# Reading a Cupin Surface Through Nanobody Mutations

What does a binder do with a tyrosine that stands on a strand among greasy neighbours, offering both a flat aromatic ring and a polar hydroxyl? That residue is the most distinctive feature of this site on the target, a cupin type-1 domain-containing protein. Cupins are known for their β-barrel fold.

Every structure and every ranking below is computed; none of it has been measured in a laboratory.

Target sequence: MSNMSTTPLAGGSVKIVDSRTFPAATAIAVAEVTVEPGGMRELHWHPTEDEWTYFLSGTARVTEFASSSTAQTFDFQAGDVGFVPATYGHYVENTGNDTLKFLEIFNTGASKRDLSVRTLDDLLYTDIFQDVSLAQWLALIPPQLVQAHLQISNETIAGFNKTKQVVVGPN

The binder is a nanobody, and this is the first template: QVQLQESGGGLVQAGGSLRLSCVASGRSSVLANVVWFRQAPGKERKFVAAIFGEQTFYAESVKGRFTISRDNAKNTVHLQMNSLKPEDTAVYYCHSLDPSRGAFYWGKGTQVTVSS

A model of the two together, with the target as the first chain:
């Protein structure tokens, strides 16, 4: 574990442990995620992987969105465990005044075929989890379509971030 | 009826060591994923260390001093606590998660007291 790096982010950090960064890991992939007060793990989903969230410290809110137009919101604290089925949209919001820390756990070791993308800098996180960011997706759609669909200004759309943020801070 | 039981707590002087154990009654797979928490009087429960399969995680306050491990032959998870400080005084709980069944279990806790 001490040979694994923590990636700082705007609203926290992430530390990934899987078969690429710790060769003895074979059955599960785990990310240790830190979110500062007022921040959140951004809106996203995993196309192919179920996710367990294990809350280590702080308090959190999660909304899970199912494809059948159903969304459920849950509150969590240290020791609680959440579950997000594959394809469900979700986020993890820090609702407390202290740092939120939780684990994202996937019942797969992140296949070694995913590791072949290591030739690209900082893409390791996205390869391991293969998550799809809602904000990134909206930023990459032609602006006219986003404007027509969401009925928001082009100025607002132009401000969307095309880079996956993973964890976003307050503001 | 799976139950977890912690043992190995007690009174120790600052700088000393203790080894906590967590055992499960029933199925041995219950200890594949285990987290240690601790709770001091009047304070919130806090994460200490976790072992998920062969992967380990530590709270910053215990890194380099505590080691979590699992003995598959004895179906036991251990927390080796070295260089103990009065701030480590708490009830220590083990908690297990079985993702394949969506089940989790708490132990009853073991008291650790570190005197200065």
């Amino acid at each position: 574990m001490s040979n694994m790096s923590t990636t700082p982010l705007a609203g926290g950090s992430v530390k990934i442990v899987d078969s690429r960064t710790f060769p003895a890991a074979t059955a599960i992939a785990v990310a240790e995620v830190t979110v500062e007060p007022g921040g959140m793990r951004e809106l996203h989903w995993h196309p192919t992987e179920d996710e367990w969230t294990y809350f280590l410290s702080g308090t959190a809110r999660v909304t899970e969105f199912a494809s059948s137009s159903t969304a459920q919101t849950f509150d969590f604290q240290a020791g609680d465990v959440g579950f997000v089925p594959a394809t469900y949209g979700h986020y993890v919001e820090n609702t407390g005044n202290d740092t939120l820390k939780f684990l994202e756990i996937f019942n797969t070791g992140a296949s070694k075929r995913d590791l072949s993308v290591r030739t690209l800098d900082d893409l390791l996180y996205t390869d391991i989890f293969q998550d799809v960011s809602l904000a990134q997706w909206l930023a990459l759609i032609p602006p006219q379509l986003v404007q027509a669909h969401l009925q928001i200004s082009n100025e607002t759309i132009a401000g969307f971030n095309k880079t996956k943020q993973v964890v976003v801070g307050p503001n | 009826q799976v139950q977890l039981q912690e043992s190995g707590g007690g009174l120790v002087q600052a700088g000393g060591s203790l080894r906590l154990s967590c055992v499960a009654s029933g199925r041995s797979s219950v200890l594949a994923n285990v987290v240690w928490f601790r709770q001091a009087p009047g304070k919130e429960r806090k994460f200490v260390a976790a072992i998920f399969g062969e992967q380990t995680f530590y709270a910053e306050s215990v890194k380099g001093r505590f080691t979590i491990s699992r003995d598959n032959a004895k179906n036991t998870v251990h927390l080796q606590m070295n260089s103990l400080k009065p701030e480590d005084t708490a009830v220590y709980y083990c908690h297990s998660l079985d993702p394949s069944r969506g089940a989790f279990y708490w132990g009853k806790g073991t008291q650790v007291t570190v005197s200065s």

Residues are numbered sequentially along each chain. The tyrosine is target Y54. In the starting model, binder residues V35, F37, F52, H95 and L97 all lie against it. Binder F52 also reaches target I28, L103 and I105, while F57 covers M1, V17, V30, E32 and L103. Binder P99 rests on target W52. Each candidate below alters the current template, which changes only when a candidate ranks higher.

## H95A

What happens if the CDR3 histidine at binder position 95 becomes a small alanine?

Prediction: the candidate ranks far lower, and the template stays. In the template, H95 both hydrogen-bonds to target Y54 and packs against it. The model finds no reliable placement for the mutated version, so no new contacts can be read. Alanine's side chain is small and cannot hydrogen-bond, which probably leaves Y54 poorly matched.

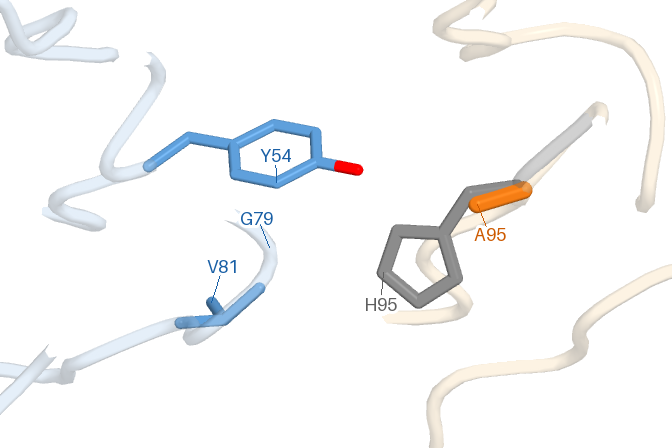
H95A laid onto the earlier design's pose, with the old side chain gray, the new one orange and target residues Y54, G79 and V81 blue. Only one of the repeated predictions is pictured each time, with dashes for its possible hydrogen bonds; some don't hold up in repeat predictions, and the text doesn't count them.

## F57N with H95L

Suppose CDR2 trades F57 for asparagine while CDR3 trades H95 for leucine. Does the pair help?

Prediction: affinity decreases sharply, so the template is kept. F57 spans a mostly nonpolar patch, and H95 holds Y54. The new pose is too uncertain to show what replaces them. Leucine, like alanine, cannot supply the histidine's hydrogen bond, a likely part of the problem, but the pair does not reveal how much each mutation contributes.

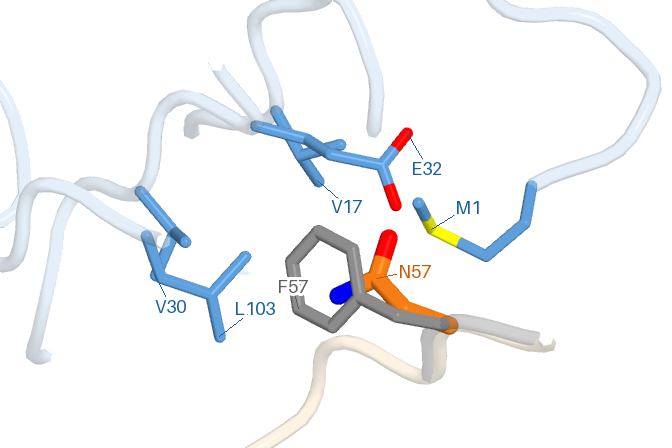
F57N laid onto the earlier design's pose, with target residues M1, V17, V30, E32 and L103.

## F52Y

Can CDR2 residue F52 take on one extra hydroxyl group by becoming tyrosine?

Prediction: this candidate ranks far lower and is set aside. F52 sits against target I28, Y54, L103 and I105, and tyrosine gives no dependable pose there. The added polar group may be unwelcome beside so many nonpolar side chains.

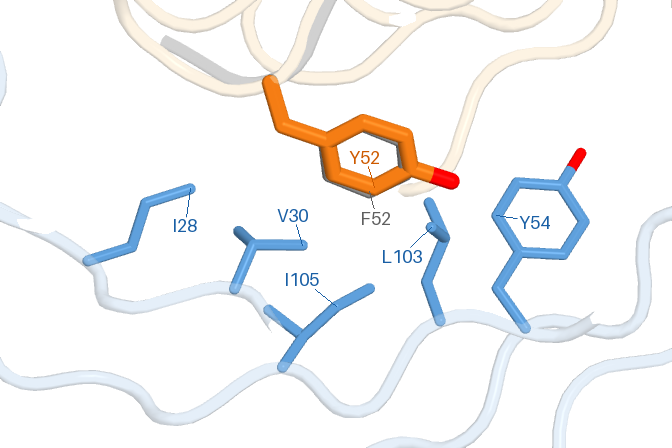
F52Y laid onto the earlier design's pose, with target residues I28, V30, Y54, L103 and I105.

## F52S with P99Y

What if F52 shrinks to serine while CDR3 residue P99 grows into tyrosine?

Prediction: affinity falls by a large margin, leaving the template unchanged. F52 gives up its place among I28, Y54, L103 and I105, and P99 its contact with W52, with no trusted pose to show the replacements. Serine is small and polar, so it probably fills the nonpolar patch badly. The effect of P99Y cannot be separated out.

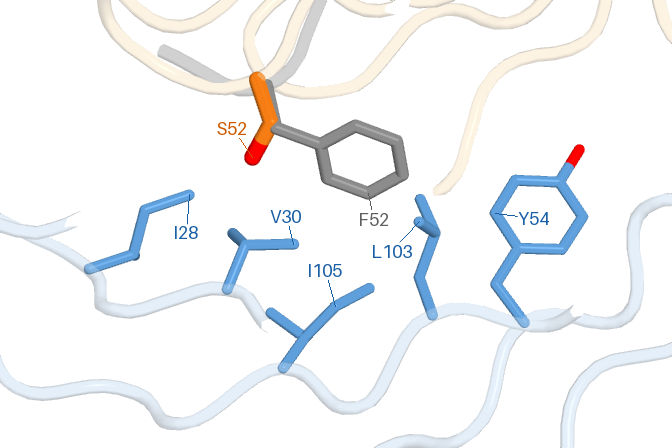
F52S laid onto the earlier design's pose, with target residues I28, V30, Y54, L103 and I105.

## G102L

Is there room for a leucine where CDR3 has G102?

Prediction: the candidate ranks lower, and the template carries on. G102 only grazes target W52, and the leucine version has no well-defined pose. Added bulk may crowd this spot, even though leucine is nonpolar.

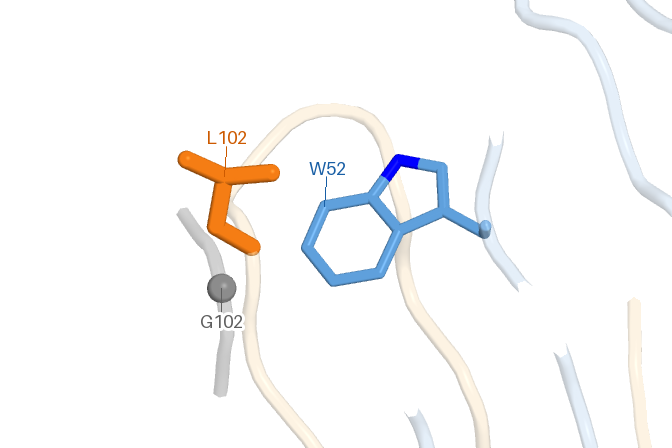
G102L, with target residue W52.

## L97F

L97, also in CDR3, becomes phenylalanine. Does a larger aromatic ring pay off?

Prediction: affinity holds roughly steady, so the template is not replaced. L97 touches only Y54, whereas F97 touches Y54, W52, V81 and I105. Elsewhere, the side chain of binder R45 gains a hydrogen bond to the backbone of target A78. The contacts look richer, yet they do not explain why the ranking barely moves.

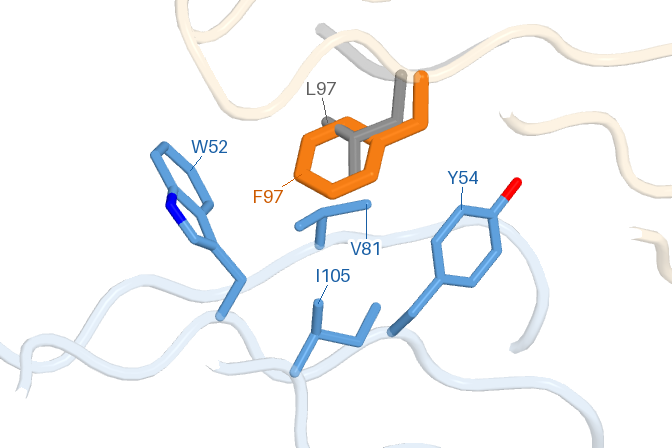
L97F, with target residues W52, Y54, V81 and I105.

## V35P

How does CDR1 respond when V35 is exchanged for proline?

Prediction: affinity decreases, and V35 stays in the template. Valine packs on Y54; proline leaves the model without a confident arrangement. Both residues are nonpolar, so polarity is not the obvious cause, and the contacts alone do not settle the matter.

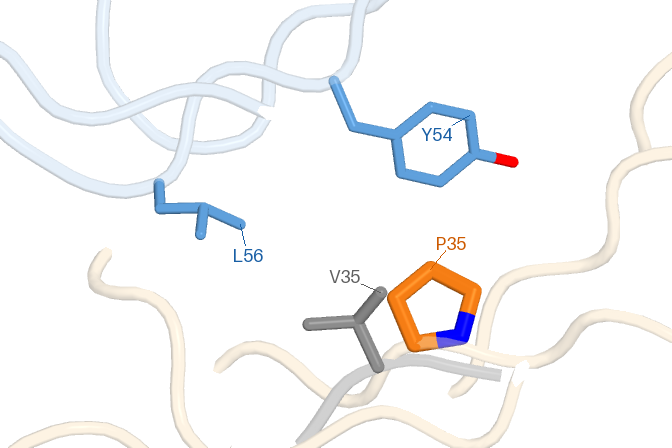
V35P, with target residues Y54 and L56.

## Q55Y

What does CDR2 gain or lose if Q55, a polar residue, becomes an aromatic tyrosine?

Prediction: the candidate ranks higher and becomes the new template. Q55 packs on target V17; Y55 keeps that contact and adds F22. The larger aromatic side chain likely offers these nonpolar residues more surface to rest against.

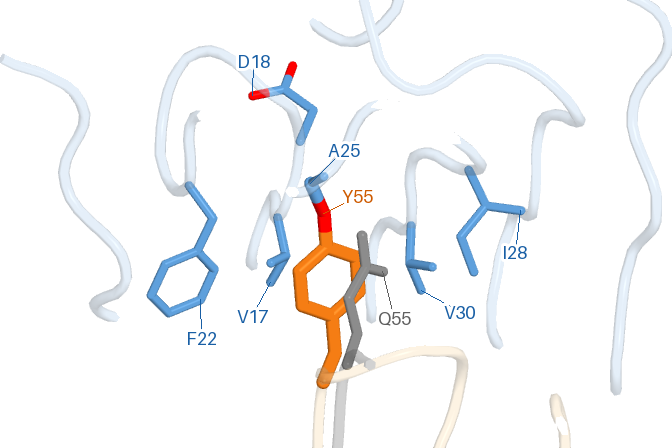
Q55Y, with target residues V17, D18, F22, A25, I28 and V30.

## G53R

With Y55 in place, could its near neighbour G53 become a long, charged arginine?

Prediction: affinity drops steeply, and the Y55 template remains. G53 lies close to I28 but hardly contacts it, and no reliable pose emerges for arginine. A bulky positive charge is probably a poor match beside a nonpolar isoleucine.

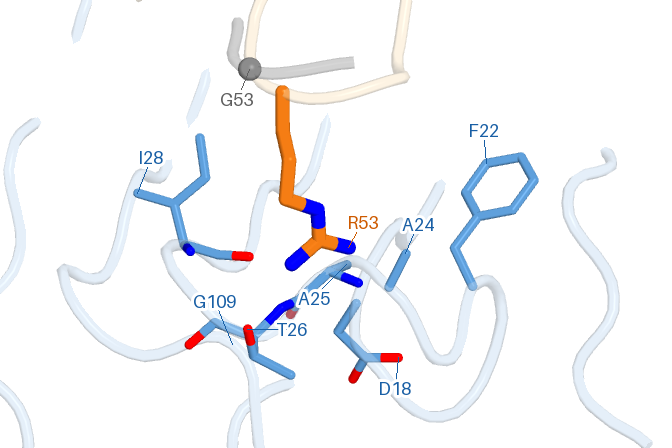
G53R laid onto the earlier design's pose, with target residues D18, F22, A24, A25, T26, I28 and G109.

## F52H with S100R

Might histidine serve at position 52 if S100 in CDR3 becomes arginine at the same time?

Prediction: the candidate ranks far lower, so neither mutation is kept. F52 has its nonpolar surroundings, while S100 just brushes target N107; the changed versions of both lack a credible pose. Histidine is more polar than phenylalanine, which may weaken the match at 52, but S100R could share the blame.

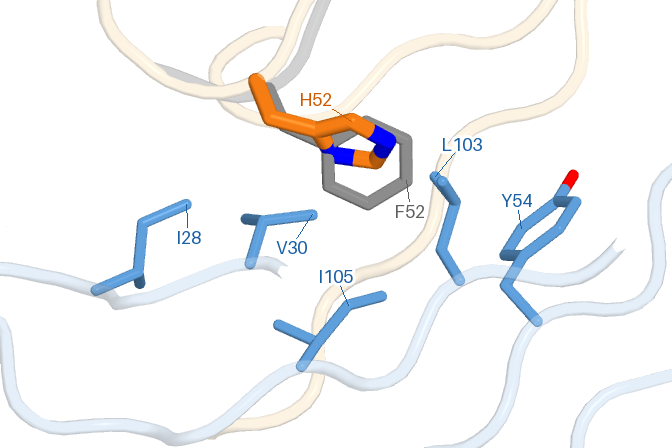
F52H laid onto the earlier design's pose, with target residues I28, V30, Y54, L103 and I105.

## F52W with S100I

If polarity is a concern at 52, does the bigger aromatic tryptophan do better, paired with isoleucine at 100?

Prediction: affinity decreases, though less severely than with the previous pair, and the template stands. Once more the pose is unclear, so the fates of F52's four contacts and S100's slight one are unknown. Tryptophan may simply be too large here; the pairing leaves that open.

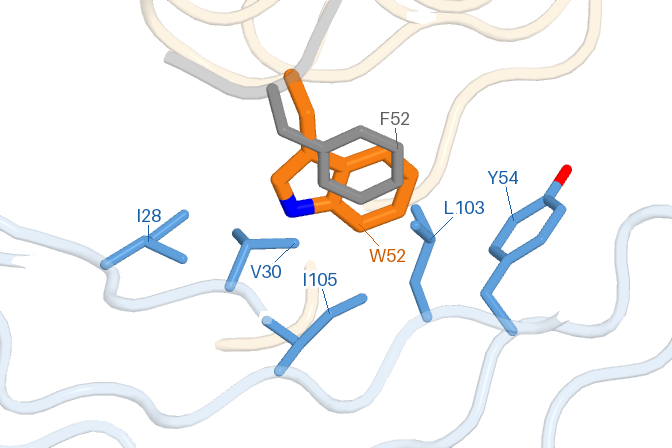
F52W, with target residues I28, V30, Y54, L103 and I105.

## P99M

Now P99 changes alone, to the longer, flexible methionine. What follows?

Prediction: the candidate ranks far higher and becomes the template. P99 packs on W52 only; M99 packs on W52, I28, I105 and N107. Binder Y55 also comes to pack on I28, and its side chain hydrogen-bonds to that residue's backbone, while L97 loses its contact with Y54. Methionine's longer nonpolar side chain plausibly covers more of this patch.

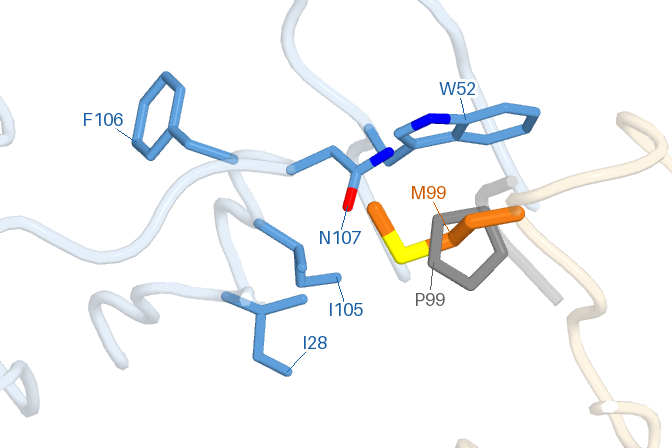
P99M, with target residues I28, W52, I105, F106 and N107.

## F52L

Does position 52 need an aromatic ring, or will leucine do?

Prediction: affinity is about the same, and the template keeps F52. In this template F52 packs on Y54, L103 and I105; L52 retains the last two. Around it, F37 shifts from Y54 to L56, L97 packs on Y54, and H95 gains a backbone hydrogen bond to Y54. Leucine is also nonpolar, which may be why it is tolerated.

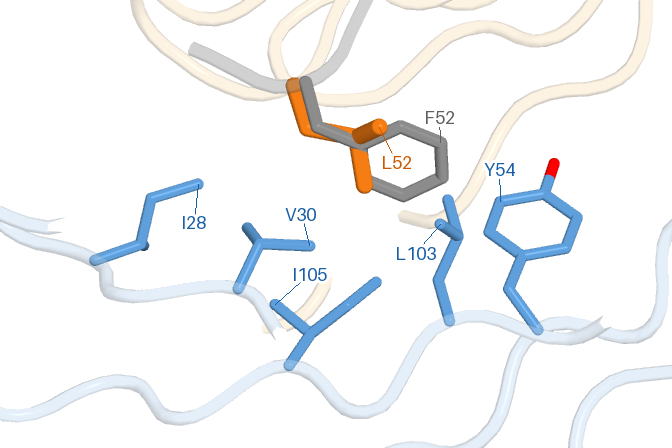
F52L, with target residues I28, V30, Y54, L103 and I105.

## F57D with F104D

Two CDR3 and CDR2 phenylalanines, F104 and F57, both become negatively charged aspartate. Is that a loss of grease or a gain of something else?

Prediction: the candidate ranks higher and takes over as the template. F57 packs on V30, E32 and L103; D57 instead forms a salt bridge with target K101, despite lying near the like-charged E32. Y55 gives up F22 and I28 but packs on E32 and hydrogen-bonds to it, and the backbone of binder E54 hydrogen-bonds to S19. Residue 104 has only marginal contact with V81 before and after. The charge pairing with K101 may help, but the two mutations arrive together.

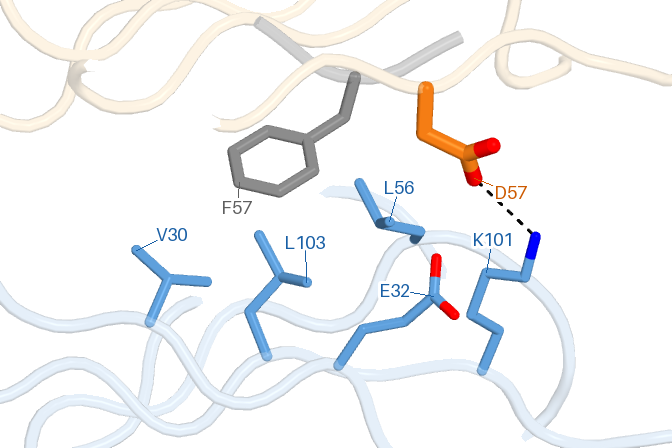
F57D, with target residues V30, E32, L56, K101 and L103.

## D57Y

Keeping D104, what if D57 becomes tyrosine, restoring an aromatic ring?

Prediction: the candidate ranks lower, and D57 stays. Y57 packs on V30, E32 and L103 but has no salt bridge with K101. Y55 returns to F22 and I28 and loses its hydrogen bond to E32; the E54 backbone bond to S19 and V35's packing on L56 also disappear. Tyrosine lacks the negative charge that pairs with K101, a likely reason for the decline.

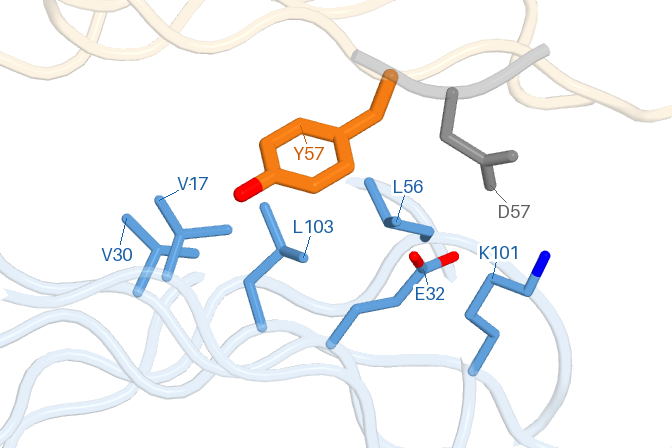
D57Y, with target residues V17, V30, E32, L56, K101 and L103.

## The final design

The best-ranked design is the template carrying Q55Y, P99M, F57D and F104D. Its predicted affinity is far higher than that of the starting design, and its modelled interface is confident.

Final sequence: QVQLQESGGGLVQAGGSLRLSCVASGRSSVLANVVWFRQAPGKERKFVAAIFGEYTDYAESVKGRFTISRDNAKNTVHLQMNSLKPEDTAVYYCHSLDMSRGADYWGKGTQVTVSS

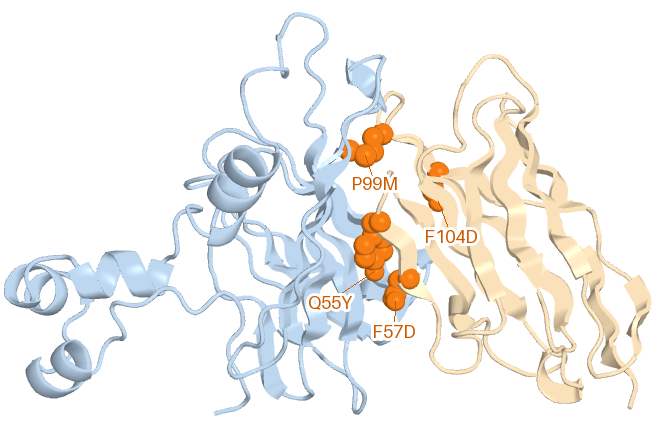
The whole final complex, with the target pale blue, the binder pale orange and the side chains that differ from the start shown as orange spheres.

## What this target wants from a binder

The predictions favor a nonpolar centre with a few well-placed polar partners. At binder position 95, histidine suits Y54 by packing and hydrogen bonding, and alanine alone is costly. Position 52 favors a nonpolar side chain: phenylalanine and leucine rank alike, while tyrosine does far worse. Serine, histidine and tryptophan also fall short, though each is tested with a second mutation.

At 99, methionine reaches across W52, I28, I105 and N107. Tyrosine at 55 improves on glutamine, and its partners shift as the design changes. At 57, aspartate can pair with K101 and outranks tyrosine when D104 is present; its advantage over phenylalanine is seen only together with F104D. Position 97 accepts leucine or phenylalanine equally.

What to avoid, on these predictions, is arginine at G53, leucine at G102 and proline at V35. Position 100 stays unresolved, because its mutations never appear alone. More contacts do not guarantee a higher rank, as L97F shows; what counts is whether each side chain's size, polarity and charge suit the target residues beside it.